Target, a DUF2141 domain-containing protein from Bacteroidales: MRKRLLTLTVVFLSTLPYLYSASIHVTITNVKEPKGEVIIYLFKGSEGFMDPDSAHGIVKIEASDYEKGHTFCDLETGEYVVILHHDKDRNGKMKSILGVPREGFGFSRNYRPKTRAPKFNEVKFAVEGDTTIEIKMIYF

Starting binder, an 88-residue minibinder: SSLEDLGYTEEELVEFIKELAEEYKDPEDLVEFFRERAEYNEEMRKNFKENAEALREAYENHPDELSEEERKHLLALAKFFLEAYENQ

In silico complex, binder last:
Amino acid sequence: MRKRLLTLTVVFLSTLPYLYSASIHVTITNVKEPKGEVIIYLFKGSEGFMDPDSAHGIVKIEASDYEKGHTFCDLETGEYVVILHHDKDRNGKMKSILGVPREGFGFSRNYRPKTRAPKFNEVKFAVEGDTTIEIKMIYF
Amino acid sequence: SSLEDLGYTEEELVEFIKELAEEYKDPEDLVEFFRERAEYNEEMRKNFKENAEALREAYENHPDELSEEERKHLLALAKFFLEAYENQ
């Protein structure tokens, strides 16, 4: 019997590293008064979306360095969301006045909310390999 | 002290009103923005009374810092928040 079963097994095993080889590079624009931090939240799938405790990754960069962006490595293929928060006072909370955010924020696909939080389907994007996205900081 | 519970100062509120009046030339457009947000924002609905009081205090304590147009925007918002509270 020929060794074709071994060949299929080797091909299957060699694809395992590919499942975790995806990346997301986040490019950030329109950061105004770049003091404090930019917090970059990565969510995988819809479960726990927008809950910081359920984030797949959280990175804080100096706001003055926002032009460097950030790369999330070693990702599975799938659907992701990236959320930005310009945390000027480094307290991890969104400053609000009359229920309106007073710090910068941004969403993948450059979703621009008007009066409500986005739904997952409005901000999600597919990741199959190395993906670059641009997110423009929004200030109300 | 009620402003501290809301997480902003009276001075921050006054500056925010000036920004809103610049963005929304007609006070009714400003009120419509807040009406729409209130539909989707439970925290805003919980704070209708407190925000109305904060706006009244800013109006009373900062009479010379607001233009006539800015005062119209402030009063339109104060009226919105108070009526929304009363209609809950």

The site lay in target loops and comprised Lys95 to Arg102, Lys114 to Arg116, and Phe140. Its exposed Ile97, Leu98 and Val100 sat between two positively charged residues, Lys95 and Arg102. All structures and outcomes below were computed by structure prediction, and no binding was measured. Each step changed the binder and was compared with the parent sequence, the best design up to that point.

## Step 1: position 55

With p.Leu55Arg, predicted binding was much weaker. Leu55, in binder helix 3, had rested against target Leu98, whereas the variant could not be placed reliably. A charge was probably poorly tolerated beside this hydrophobic side chain.

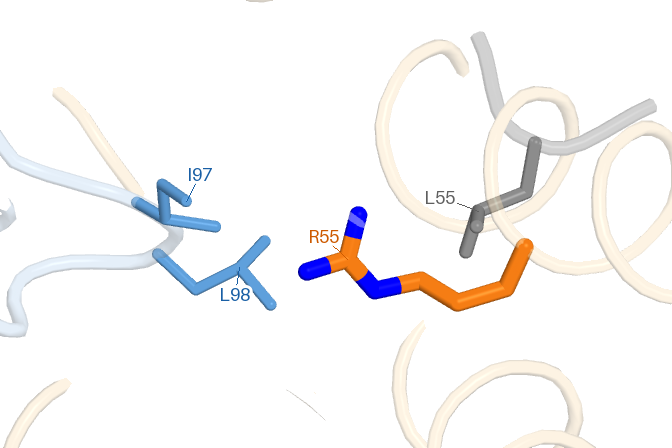
The p.Leu55Arg change near target Ile97 and Leu98, with the old side chain gray, the new one orange and target residues blue. Each close-up shows one of several predicted models, with close polar atoms joined by dashes; a bond that most other predictions lack is treated as absent in the text.

## Step 2: position 12

The change p.Glu12Tyr was predicted to weaken binding sharply. Glu12, in binder helix 1, had formed a salt bridge with target Lys95. Neutral tyrosine could not supply that pairing, which may explain why no dependable binding arrangement emerged.

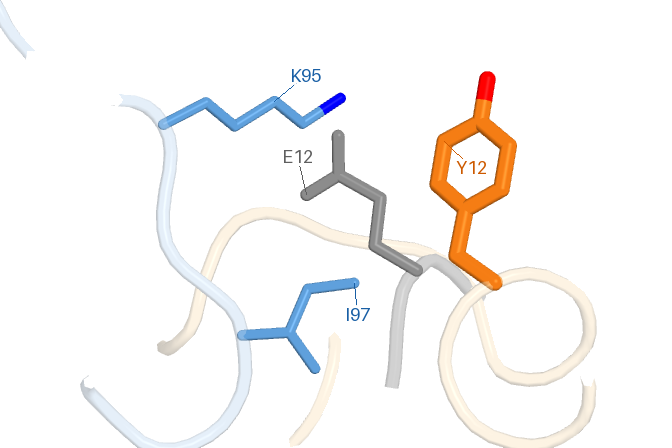
The p.Glu12Tyr change with target Lys95 and Ile97.

## Step 3: positions 34, 37 and 77

A variant carrying p.Phe34Ile, p.Arg37Lys and p.Leu77Phe scored far below the parent sequence. In binder helix 2, Phe34 had covered target Leu98 and Val100, while Arg37 had hydrogen-bonded to the target Gly99 backbone and lain against Val100 and Thr115. Leu77, in helix 4, had grazed target Leu98. The variant's placement was uncertain, and no single change could be blamed.

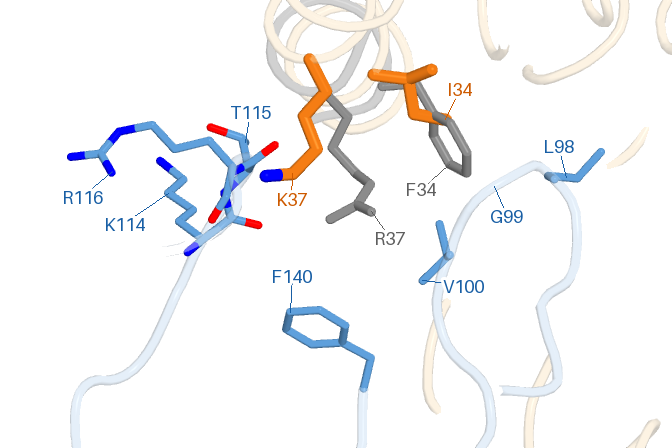
The p.Arg37Lys and p.Phe34Ile changes, overlaid on the parent's pose, with target Leu98 to Val100, Lys114 to Arg116 and Phe140.

## Step 4: position 23

Predicted binding was stronger with p.Glu23Lys, and this variant became the parent sequence. Glu23, in binder helix 1, had made no lasting target contact, and lysine only brushed target Phe140. So light a contact explained little, although the charge reversal may have suited the carboxylate at the end of the target chain.

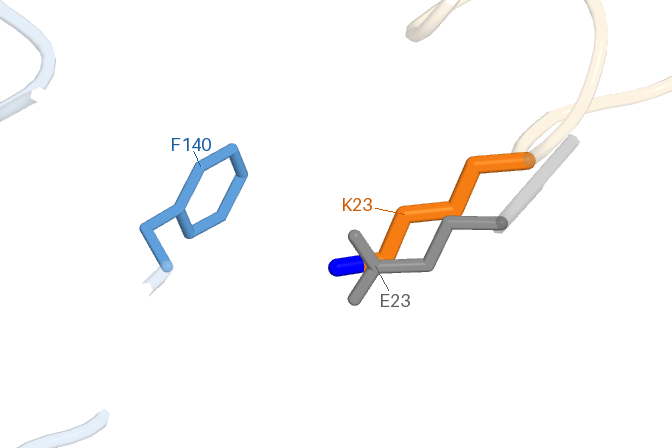
The p.Glu23Lys change with target Phe140.

## Step 5: position 12

The p.Glu12Asp variant scored below the parent sequence. Aspartate kept the salt bridge to target Lys95, but binder Gly7 lost its backbone hydrogen bond to Lys95, and binder Arg37 lost one it had made in this parent to the target Lys114 backbone. The shorter acid may have shifted the binder to preserve the pairing.

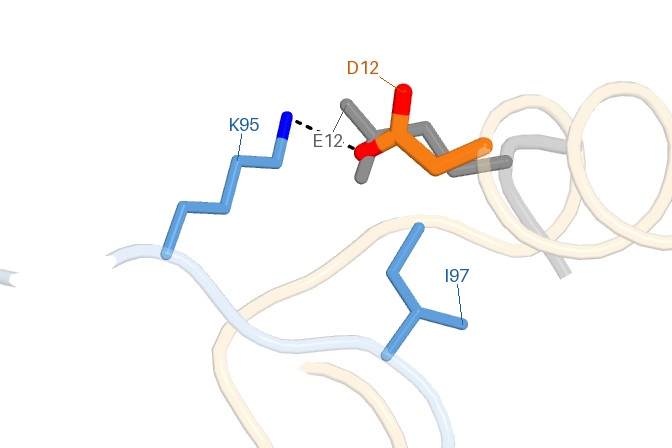
The p.Glu12Asp change with target Lys95 and Ile97.

## Step 6: position 37

Introducing p.Arg37Gln weakened predicted binding. Like arginine, glutamine hydrogen-bonded to the target Lys114 backbone and lay against Thr115. The contacts therefore did not explain the decline, though arginine's charge or length may have mattered.

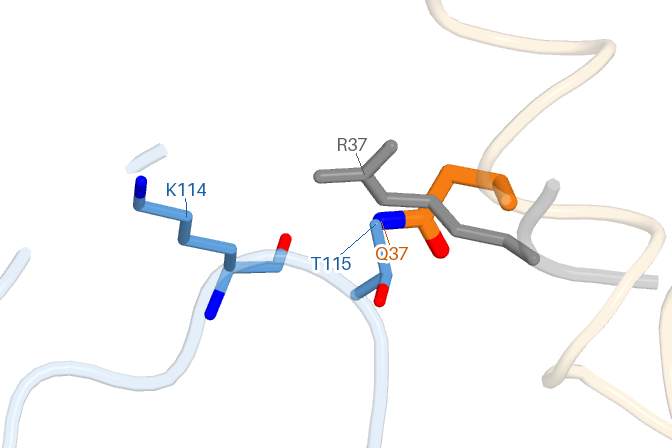
The p.Arg37Gln change with target Lys114 and Thr115.

## Step 7: positions 6, 8 and 12

Together, p.Leu6Ala, p.Tyr8Lys and p.Glu12Met were predicted to weaken binding greatly. In the binder's opening loop, Leu6 had skimmed target Ser96 and Tyr8 had leaned on Ile97. The variant lacked both that ring and the acid facing target Lys95, and it had no reliable pose. Either loss could have contributed.

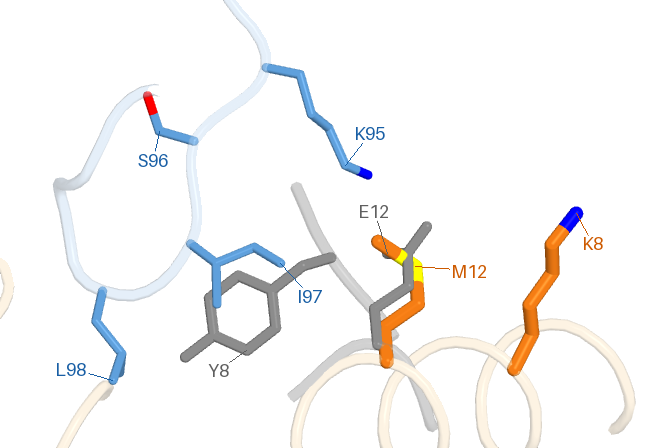
The p.Glu12Met and p.Tyr8Lys changes, overlaid on the parent's pose, with target Lys95 to Leu98.

## Step 8: positions 19, 40 and 51

Predicted binding was far weaker after p.Glu19Arg, p.Tyr40Glu and p.Asn51Asp. Binder Glu19 (helix 1) had paired with target Arg102, Tyr40 (helix 2) had lain along target Thr115 and Arg116, and Asn51 (helix 3) had contacted target Leu98. The variant's position was unresolved. Repulsion from Arg102, loss of the ring and a charge beside Leu98 were all plausible causes.

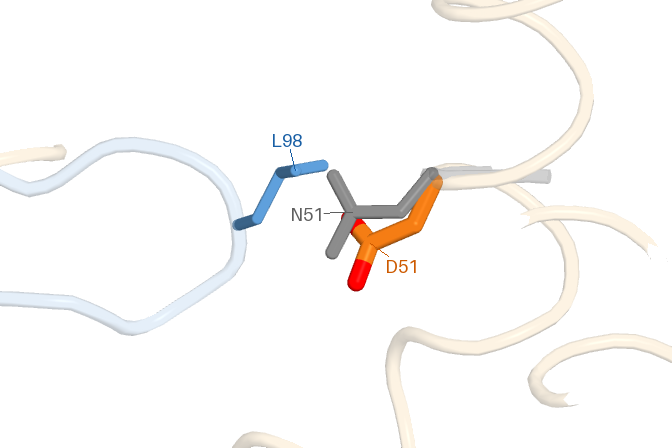
The p.Asn51Asp change, overlaid on the parent's pose, with target Leu98.

## Step 9: positions 16, 36 and 51

The combination of p.Phe16Ile, p.Glu36Gly and p.Asn51Ser scored below the parent sequence. In binder helix 1, Ile16 kept phenylalanine's contacts with target Ile97, Val100 and Arg102 but no longer reached Leu98 or Phe140. Ser51 only grazed target Leu98, and position 36 in helix 2 remained at the fringe of target Thr115.

Binder Arg37 moved its hydrogen bond from target Lys114 to Gly99, and binder Tyr40 left Thr115. Thinner coverage of Leu98 was a possible cause, as was a helix loosened by glycine.

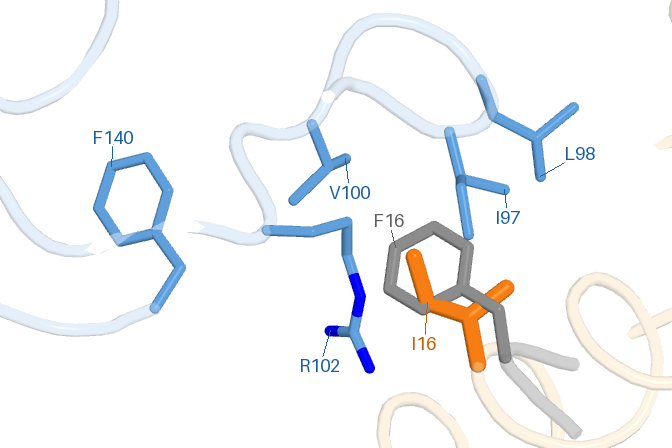
The p.Phe16Ile change with target Ile97, Leu98, Val100, Arg102 and Phe140.

## Step 10: position 55

The p.Leu55Ile variant scored about level with the parent sequence and was not kept. Isoleucine packed against target Leu98 as leucine had. Alongside the arginine result, this suggested that hydrophobic character mattered more here than exact shape.

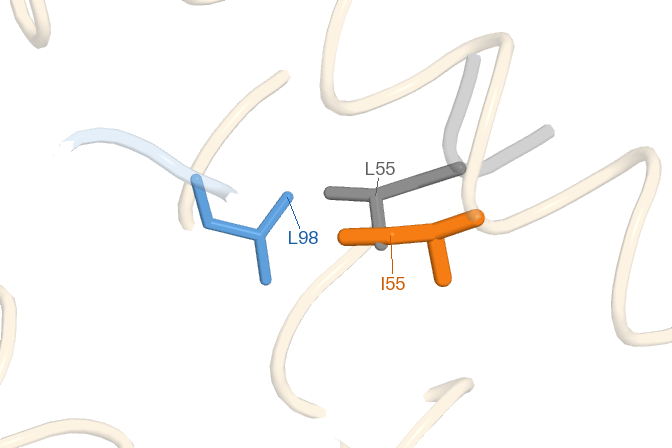
The p.Leu55Ile change with target Leu98.

## Step 11: positions 33, 39 and 58

Jointly, p.Phe33Tyr, p.Glu39Lys and p.Ala58Val were predicted to strengthen binding, and all three entered the parent sequence. The ring at binder position 33, in helix 2, moved from target Val100 and Phe140 to Thr115. Positions 39 (helix 2) and 58 (helix 3) had no persistent target contact before or after.

Binder Glu36 settled against target Thr115 as Tyr40 left it. Binder Arg37 gained contact with target Val100 and switched its hydrogen bond from the Lys114 backbone to that of Gly99. This repacking may have helped, but no individual change could be credited.

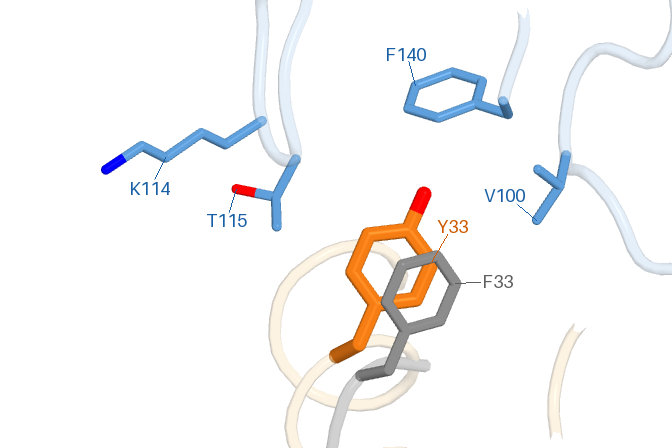
The p.Phe33Tyr change with target Val100, Lys114, Thr115 and Phe140.

## Step 12: positions 6, 8 and 34

With p.Leu6Trp, p.Tyr8Phe and p.Phe34Gln, the design scored far below the parent sequence. Binder Trp6 lost leucine's light contact with target Ser96, while Phe8 stayed against target Ile97. Binder Gln34 traded packing on target Leu98 and Val100 for a hydrogen bond to the Leu98 backbone. That loss of hydrophobic cover was a likely cause, though it was not tested alone.

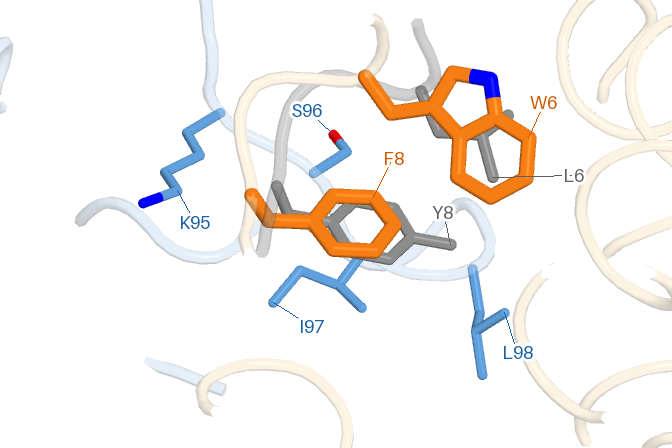
The p.Tyr8Phe and p.Leu6Trp changes with target Lys95 to Leu98.

## Step 13: positions 12, 23 and 44

The changes p.Glu12Leu, p.Lys23Glu and p.Met44Gln weakened predicted binding. Binder Leu12 gave up the salt bridge to target Lys95 and just reached Ile97, and Glu23 lost touch with target Phe140. In binder helix 3, Gln44 replaced methionine's packing on target Gly99 with a hydrogen bond to the Leu98 backbone. Binder Asn41 gained another to the target Thr115 backbone, but the new bonds apparently did not offset the losses.

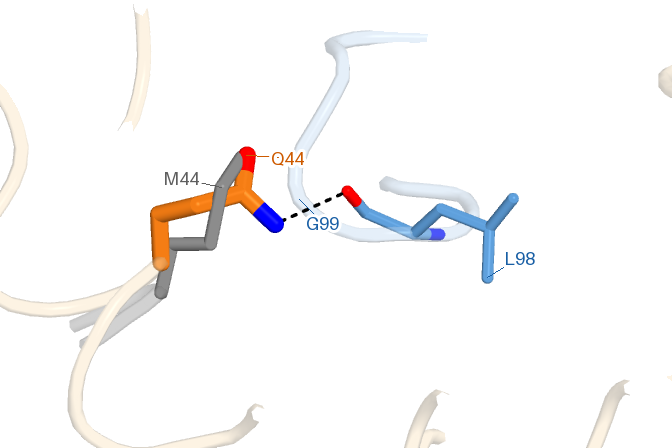
The p.Met44Gln change with target Leu98 and Gly99.

## Step 14: positions 33, 37 and 72

Predicted binding was weaker with p.Tyr33Trp, p.Arg37Leu and p.Lys72Glu. Binder Trp33 left target Thr115 to pack against Val100 and hydrogen-bond to the Lys114 backbone. Binder Leu37 kept the Thr115 contact, which Tyr40 also regained, but lost target Val100 and the bond to Gly99. Position 72, in helix 4, made no stable target contact in either form. Arginine's removal may have contributed, consistent with step 6.

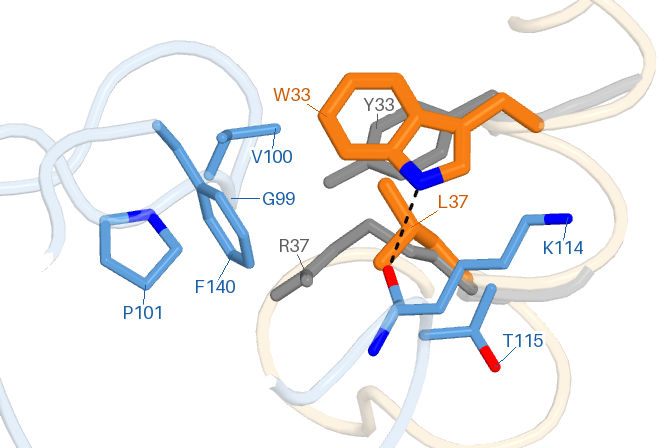
The p.Arg37Leu and p.Tyr33Trp changes with target Gly99 to Pro101, Lys114, Thr115 and Phe140.

## Step 15: position 33

The change p.Tyr33His left predicted binding essentially unchanged and was not adopted. Histidine rested on target Phe140 instead of Thr115, and binder Arg37 returned its hydrogen bond from target Gly99 to Lys114. This edge of the interface appeared to accept either arrangement.

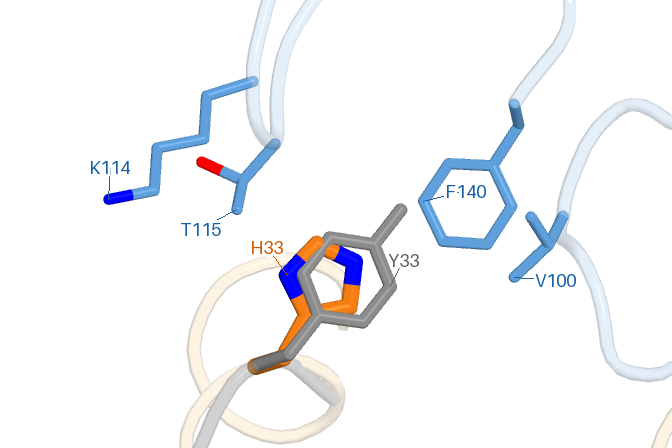
The p.Tyr33His change with target Val100, Lys114, Thr115 and Phe140.

## Step 16: positions 23, 33 and 63

A variant with p.Lys23Glu, p.Tyr33Phe and p.Pro63Gly scored below the parent sequence. Binder Glu23 again lost the faint contact with target Phe140, Phe33 kept tyrosine's contact with target Thr115, and loop position 63 stayed clear of the target. Undoing step 4 may have contributed, but the effects were not separable.

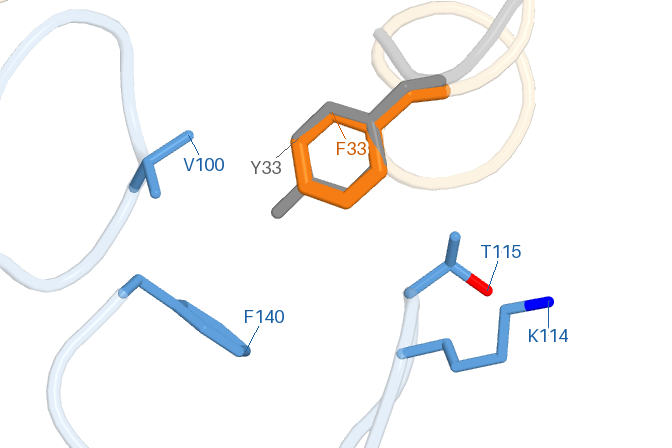
The p.Tyr33Phe change with target Val100, Lys114, Thr115 and Phe140.

## Step 17: position 8

Predicted binding fell steeply with p.Tyr8Pro. Proline still packed against target Ile97, so the contacts did not account for the result. Its smaller surface or constrained backbone may have disturbed the binder's opening loop.

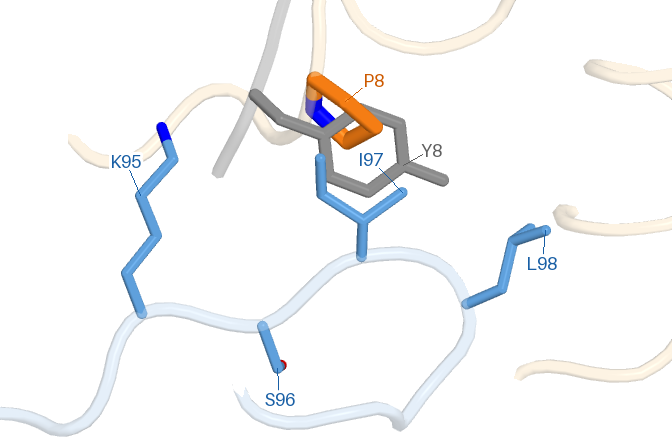
The p.Tyr8Pro change with target Lys95 to Leu98.

## Final design and target preferences

The best design came from step 11 and carried p.Glu23Lys, p.Phe33Tyr, p.Glu39Lys and p.Ala58Val. It scored far above the starting binder, and its interface was predicted with confidence.

Final binder: SSLEDLGYTEEELVEFIKELAEKYKDPEDLVEYFRERAKYNEEMRKNFKENAEALREVYENHPDELSEEERKHLLALAKFFLEAYENQ

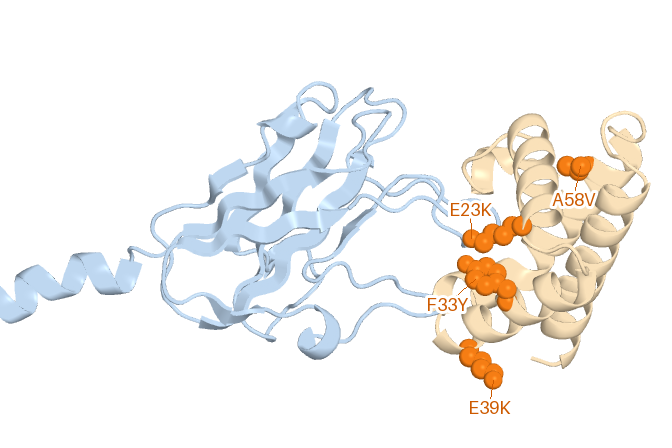
The final complex, with the target pale blue, the binder pale orange and side chains that differ from the start as orange spheres.

The predictions favored a largely hydrophobic cradle for target Ile97, Leu98 and Val100. It was formed by binder aromatics Tyr8, Phe16, Phe34 and Phe81, with Leu13, neutral Asn51 and leucine or isoleucine at 55, while Met44 covered target Gly99. Binder Glu12 and Glu19 paired with the flanking target Lys95 and Arg102, with glutamate preferred to aspartate at 12. Along target Thr115 and Arg116, the predictions favored binder Arg37 and accepted tyrosine or histidine at 33, with Glu36 and Tyr40 adding packing. Lysine was preferred to glutamate at binder position 23.

The clearest changes to avoid were arginine at binder position 55, proline at 8, and replacement of Glu12 or Arg37. Smaller or more polar residues at 16, 34 and 44, and altered charges at 19, 40 and 51, also appeared unfavorable, but were tested only in combination.